Q: The target is a MerR family transcriptional regulator from Lactobacillaceae, possibly one domain of it: MTTCSINALAKLAGVSTRTLRFYDKKGLLRARRDLDNNYRYYDETEVDQLQRIMFLRLFDLPLDQIKKILDKSEAEQYQALNNQRQHIIVERDRLSSLLVNLDKTLATMKGASKMKDTEKFAAFKTKTINDNET

The starting minibinder is: SDDSGGENSPEFKRKKRALKRKWKRRLAKLKRAYLKRLKAAKAMGSKKAIDRAENSYGDKDDNDNERYHQEQQALKAEAQ

Folding the sequences together gives this model.
């Protein structure tokens, strides 16, 4: 059985040891303790659970709700993670849309900076219905 | 060489007990320092100072705990 320390788990997951101690205190992710020396460690079960916590946290799901989900069956946890997958897709699509809009703005600015002086005054005669798409 | 089980030898058991006593001394020192810091932070009414004291102790305790675990593993390796 592969085990790791709190420092190793924190490094692996890209979280602080403070966060892992907080999750332990809240009962969200309990560390295992060696009875002989009180050594704090985690095995693969806790690594998998931390990953689930991190996915559920991506959109600020309250820790109390995450705890309730993790206490449910594997099938119910799968569905909760699948819901997070859908949120990620929606967010990805929204960011892609923002990038398209920003790219158009940048192109307009480039075009404006590359406009010949003779074109700068044409806008007084042509309106700027512009390239707003609908 | 002289003992039959390595980890069952009187020498290993003596070293293991000495290591545990050393660890307990380090932990007691960490706890005393933490409790002093925490009491001062609470007297100030500073949530930030309380958090700093708790996180500092948490880090030091975890690091000492890992150090002790490593020391035990090294002792076991010596006995093999």
């Amino acid at each position: 059985m592969t085990t790791c320390s709190i420092n190793a788990l924190a490094k692996l997951a890209g979280v602080s040891t403070r966060t892992l101690r907080f999750y332990d205190k809240k009962g969200l992710l309990r560390a295992r303790r060696d009875l002989d020396n009180n050594y704090r460690y985690y095995d693969e079960t806790e690594v998998d659970q931390l990953q689930r916590i991190m996915f559920l946290r991506l959109f600020d799901l309250p820790l109390d709700q995450i705890k309730k989900i993790l206490d449910k069956s594997e099938a119910e946890q799968y569905q909760a993670l699948n819901n997070q997958r859908q949120h990620i897709i929606v967010e990805r699509d929204r960011l892609s849309s923002l990038l398209v809009n920003l790219d158009k703005t940048l192109a307009t600015m480039k075009g404006a900076s590359k406009m010949k002086d003779t074109e700068k005054f044409a806008a007084f005669k042509t309106k700027t219905i512009n390239d707003n798409e609908t | 060489s002289d003992d039959s089980g390595g980890e069952n030898s009187p020498e290993f058991k003596r070293k293991k007990r000495a290591l545990k006593r050393k660890w307990k001394r380090r932990l007691a020192k960490l706890k005393r320092a933490y409790l002093k810091r925490l009491k001062a932070a609470k007297a100030m009414g500073s949530k930030k100072a309380i958090d700093r004291a708790e996180n500092s102790y948490g880090d030091k305790d975890d690091n000492d705990n890992e150090r002790y675990h490593q020391e035990q593993q090294a002792l076991k390796a010596e006995a093999q």

All structures and outcomes here come from prediction, not measurement. What does D62→G + E66→M + Y68→R do to this binder?

A: It is a large predicted loss. In the starting design, binder D62 forms salt bridges with target R21 and R40, E66 hydrogen-bonds to target S5 and N7, and Y68 rests against target N37. The variant cannot be placed reliably on the target. Removing both acids is a plausible cause, though no substitution is tested alone.

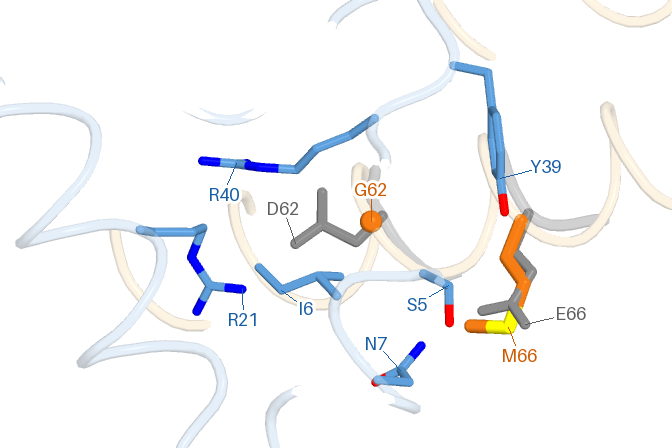
E66→M + D62→G is overlaid on the earlier pose near target S5, N7, R21 and R40, with old side chains gray, new ones orange and target residues blue. Only one of the repeated predictions is pictured each time, with dashes for its possible hydrogen bonds; the text follows the consensus of the predictions, so the two can differ.

Q: How about N55→Q + G58→L + Y68→H?

A: That is about level with the start, which remains the running best. Binder Q55 hydrogen-bonds to target R21, replacing a backbone-mediated bond, and L58 lies against that arginine, which glycine only grazed. H68 still meets target N37. Binder N65 loses contacts with target N37, N38 and Y39, perhaps offsetting any benefit.

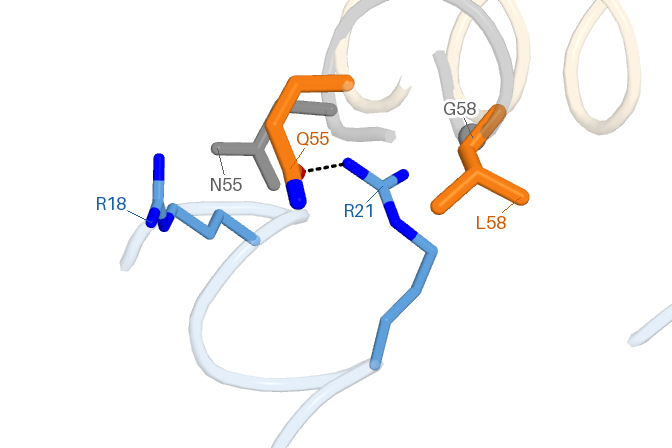
N55→Q + G58→L is shown beside target R18 and R21.

Q: What happens with K20→I + D59→W + D62→Y?

A: It is predicted to bind far worse. Binder K20 has no stable contact to lose, but D59 hydrogen-bonds to target T17 and, like D62, pairs with target R21. No dependable complex emerges. Bulky, neutral aromatic rings probably make poor replacements for small acids facing arginines.

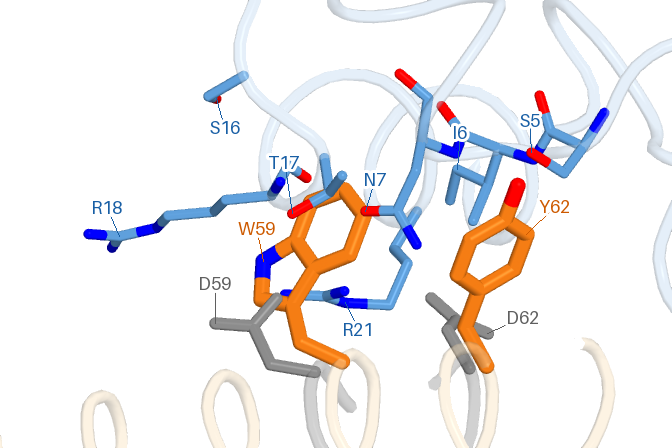
D62→Y + D59→W is overlaid on the earlier pose near target I6, T17, R18 and R21.

Q: And N55→Q + G58→A + D61→N?

A: This step is expected to help, and it becomes the running best. On the binder's second helix, Q55 stays against target R18 and hydrogen-bonds to R21, while A58 sets a methyl group against R21. Alanine also generally favors a helix more than glycine does. Binder position 61 has no lasting target contact before or after. Since Q55 also appears in the level step, it may not explain the gain alone.

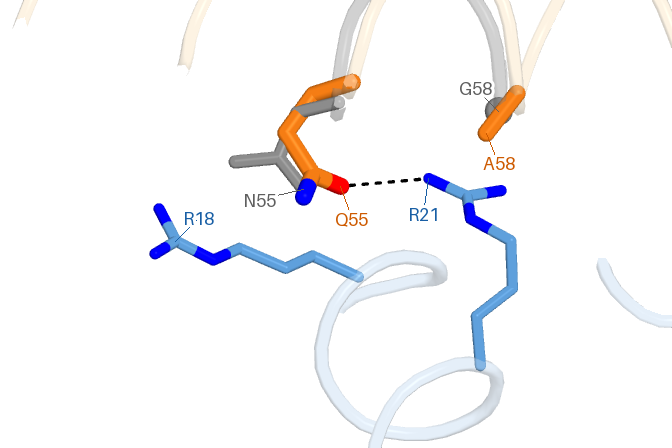
N55→Q + G58→A is shown with target R18 and R21.

Q: From there, what does K20→R + Q55→E do?

A: It brings a predicted gain, and both substitutions carry forward. On the binder's first helix, R20 forms a salt bridge with target D36, where lysine had no steady partner. Binder E55 turns the hydrogen bond with target R21 into a salt bridge. Elsewhere, binder D62 picks up target R33, while binder D51 and D59 lose their links to target R18 and T17, respectively. Better charge matching is a likely explanation, but the credit cannot be divided.

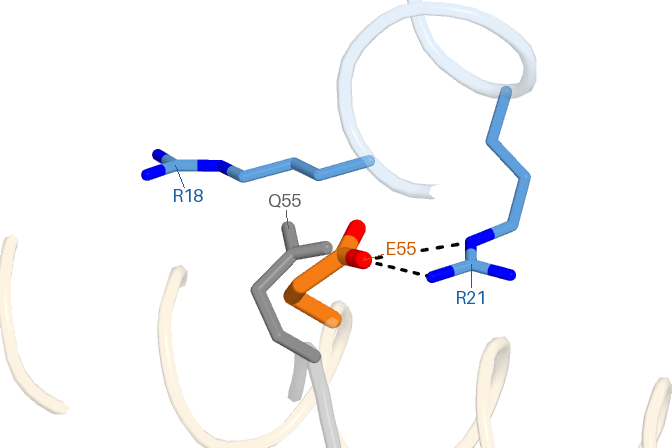
Q55→E is shown next to target R18 and R21.

Q: How does Q70→A + Q72→M fare?

A: It is inferior by the score. Binder position 70 is off the interface either way. Q72, however, hydrogen-bonds to D36 and N37 in a target loop, and nonpolar methionine keeps neither bond. The bridge from binder D62 to target R33 also disappears. That makes position 72 the likelier cause.

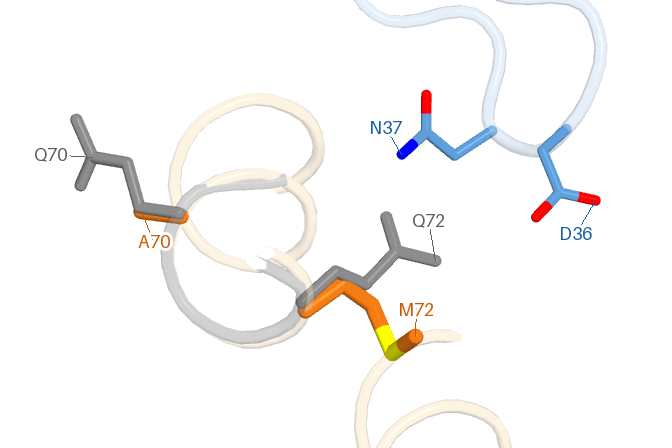
Q72→M + Q70→A is shown with target D36 and N37.

Q: What about M44→A + N65→G + Q72→M?

A: This is expected to hurt badly. Binder position 44 does not engage the target. G65 gives up asparagine's hydrogen bond to the target N38 backbone and only brushes Y39, while M72 again lets go of the loop. Binder H69 loses its bond to target N37, and D62 its bridge to target R33. The step cannot show whether glycine itself is harmful.

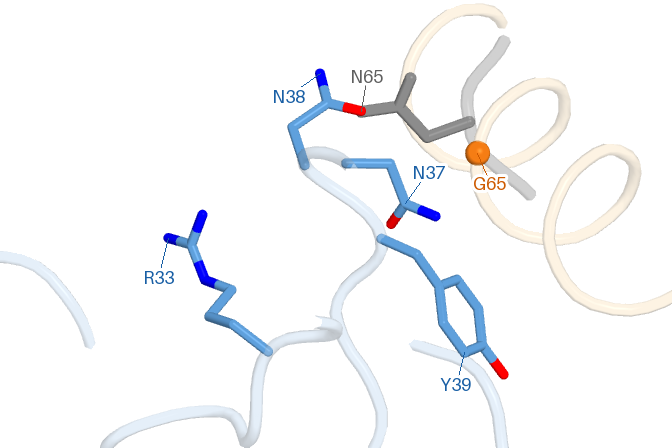
N65→G is shown among target R33, N37, N38 and Y39.

Q: And S4→E + E7→M + Q73→E?

A: The prediction is essentially unchanged, so the running best stands. Binder positions 4 and 7 lie in a loop and 73 in the second helix. None holds a target contact before or after, which fits the outcome.

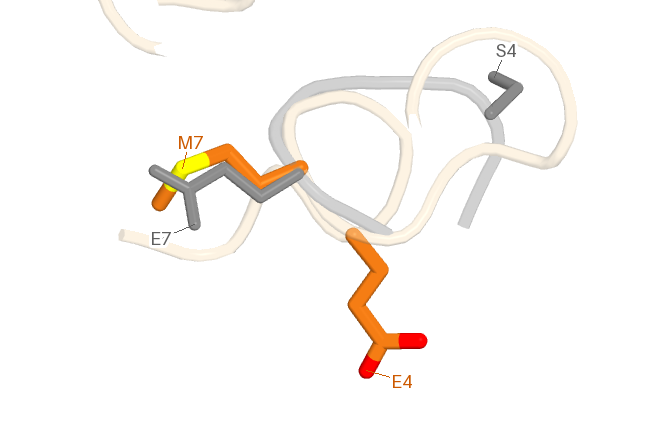
S4→E + E7→M is shown with the old binder overlaid on the new pose and no target residue close enough to draw.

Q: What comes of R20→L + D62→S + Q72→E?

A: The predicted loss is large. In the running best, binder D62 pairs with target R21, R33 and R40, and serine has no charge to offer them. Leucine cannot replace the bridge from binder R20 to target D36, and E72 could repel that same acid. These are inferences from the old contacts, because the variant's placement is uncertain.

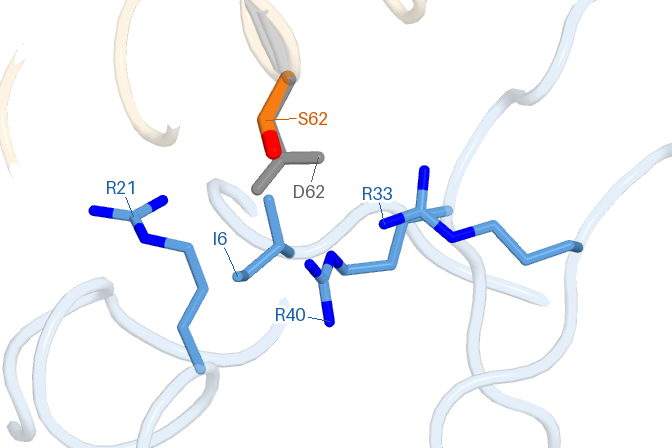
D62→S is overlaid on the earlier pose among target I6, R21, R33 and R40.

Q: How does R20→N + E66→H + Q72→S compare?

A: By the score it is far inferior. The binder's shorter N20 and S72 both lose touch with the target loop carrying D36. H66 still lies against target S5 and Y39 but lacks glutamate's hydrogen bonds to S5 and N7. Binder D62 also loses contacts with target R33 and R40. Reach and hydrogen bonding both seem to matter.

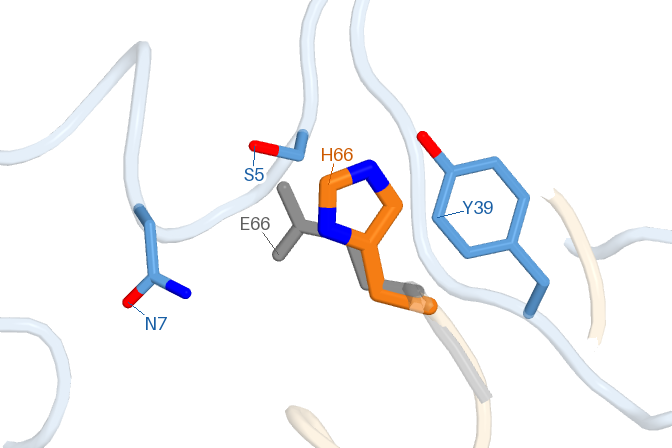
E66→H is shown beside target S5, N7 and Y39.

Q: What does Y68→N + Q72→M give?

A: It is predicted to bind worse. Binder N68 leans on target N37 as tyrosine did, but M72 only skims D36 and N37. Binder H69 switches its hydrogen bond from target N37 to D34, and D62 loses target R33. The recurring methionine looks more suspect than the asparagine.

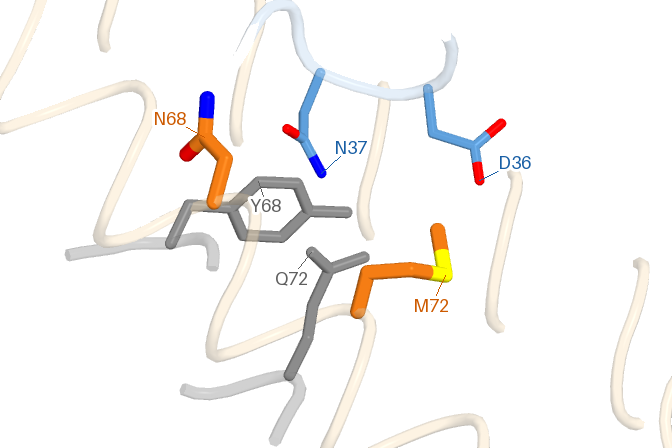
Q72→M + Y68→N is shown near target D36 and N37.

Q: And W23→F + A58→L + Q72→M?

A: That combination is expected to hurt. Binder W23 rests on target N37, a contact the smaller phenylalanine does not keep. L58 only grazes target R21, as alanine does in the running best. M72 again loses the loop hydrogen bonds. Every variant carrying it falls behind, which suggests that glutamine's amide is useful there.

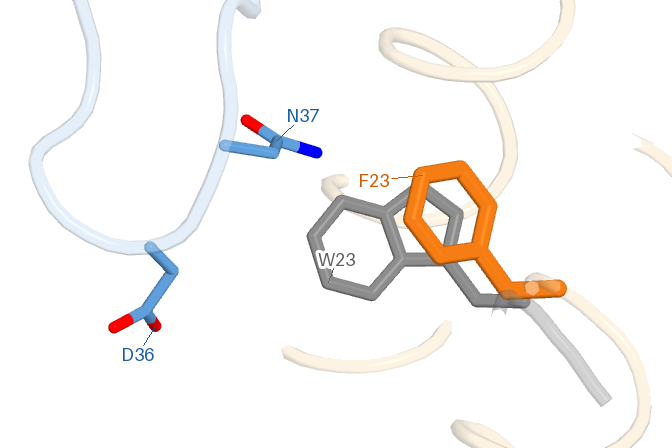
W23→F is shown beside target D36 and N37.

Q: What is the outcome of D62→N + E66→R + H69→S?

A: It is a heavy predicted loss, with no trustworthy placement on the target. Binder N62 keeps roughly aspartate's shape without the charge that suits the target's arginines. R66 puts a long cation where an acid accepted hydrogen bonds, and S69 removes the ring lying against target Y39. Any of these could contribute.

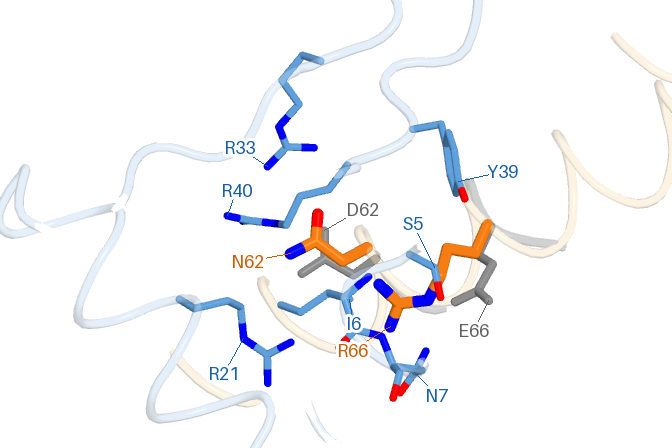
D62→N + E66→R is overlaid on the earlier pose near target S5, N7, R21, R33 and R40.

Q: How about R20→N + D59→A + N65→Y?

A: Binding is predicted to be much worse. The step removes the binder charges that pair with target D36 and R21, and puts a large ring where binder N65 meets the target N38 backbone. Lost salt bridges and crowding are both possible, but the modelled complex is too uncertain to say.

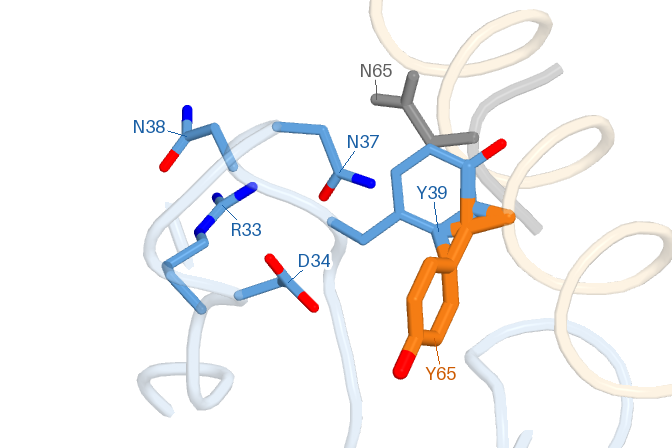
N65→Y is shown with target R33, D34, N37, N38 and Y39.

Q: What does L27→S + N65→G + Y68→N do?

A: It is superior by the score and becomes the running best. Binder G65 loses the bond to target N38 and only skims that region, but N68 hydrogen-bonds to the target N37 backbone, and N61, introduced earlier, now bonds to target N38. Binder K16 and W23 gain contacts with target D36, although Q72 loses its bond to D36 and H69 its bond to N37.

G65 and N68 each appeared in a losing step alongside M72. Together, with Q72 kept, they may let the target loop settle differently against the binder. Binder position 27 has no steady target contact, so any part it plays is unexplained.

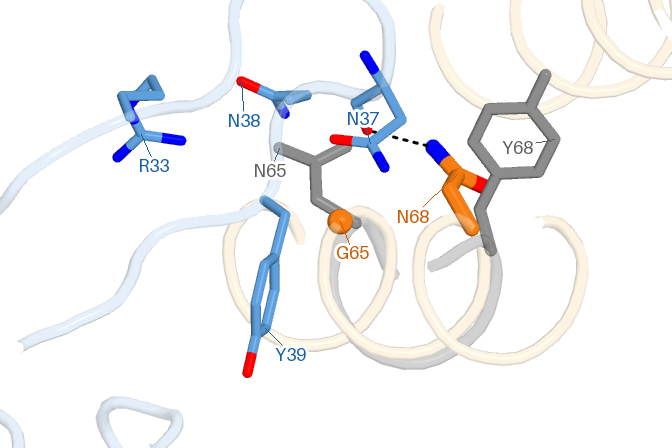
N65→G + Y68→N is shown among target R33, N37, N38 and Y39.

Q: From that design, how does D51→E + N63→H + E66→D do?

A: The result is a predicted loss. Binder D51 pairs with target R18 in the running best, and E51 does not, despite its equal charge. H63 loses asparagine's hydrogen bond to target N7. The shorter D66 keeps target N7 but loses S5 and Y39, and binder E55 no longer bridges to target R21. Side-chain length apparently matters as well as charge.

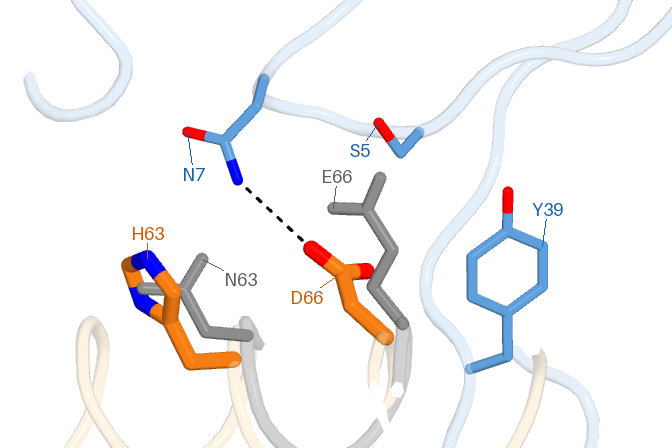
E66→D + N63→H is shown with target S5, N7 and Y39.

Q: And A58→D + D59→W + E66→D?

A: It is expected to hurt greatly. Binder D58 gains a salt bridge with target K25, but W59 gives up the one with R21, and D66 hardly reaches target N7 and Y39. Binder E55, D62 and N63 also lose contacts with target R21, I6 and N7, respectively. The new pairing seems unable to make up for such broad disruption.

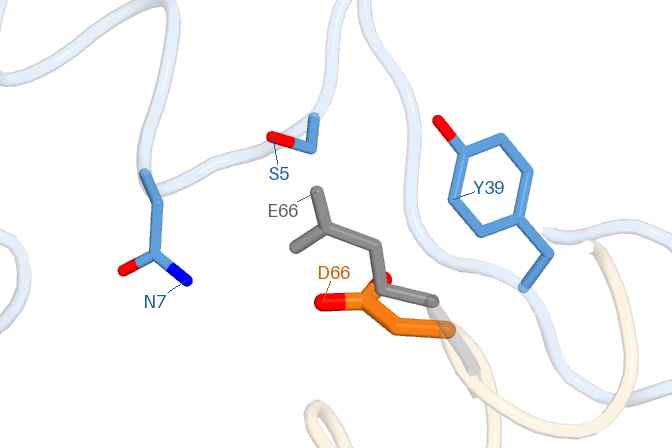
E66→D is shown near target S5, N7 and Y39.

Q: Which design is best overall?

A: It is the one carrying K20→R + L27→S + N55→E + G58→A + D61→N + N65→G + Y68→N. It is predicted to bind far better than the start, with a confidently modelled interface.

Its sequence is: SDDSGGENSPEFKRKKRALRRKWKRRSAKLKRAYLKRLKAAKAMGSKKAIDRAEESYADKNDNDGERNHQEQQALKAEAQ

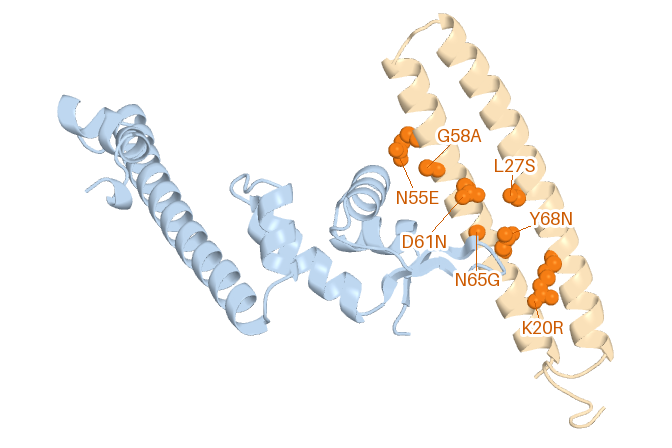
The whole final complex has the target in pale blue, the binder in pale orange and side chains that differ from the start as orange spheres.

Q: What does this target want from a binder?

A: The predictions favor acids along the binder's second helix facing the target's arginines: D62 against R21, R33 and R40, with D51, E55 and D59 around R18 and R21, and a small A58 beside R21. At binder position 66 they favor glutamate, long enough to reach target S5, N7 and Y39, with binder N63 also bonding to N7.

Around target D36 to N38, they favor positive binder residues K16 and R20, the broad ring of W23, and hydrogen-bonding amides at N61, N68 and Q72. Binder G65 fits in that company, and H69 lies against target Y39.

They disfavor removing the binder's acids at 59 or 62, replacing E66 even with aspartate, and putting methionine at 72. Because the substitutions all come in groups, these preferences are inferred from patterns across steps.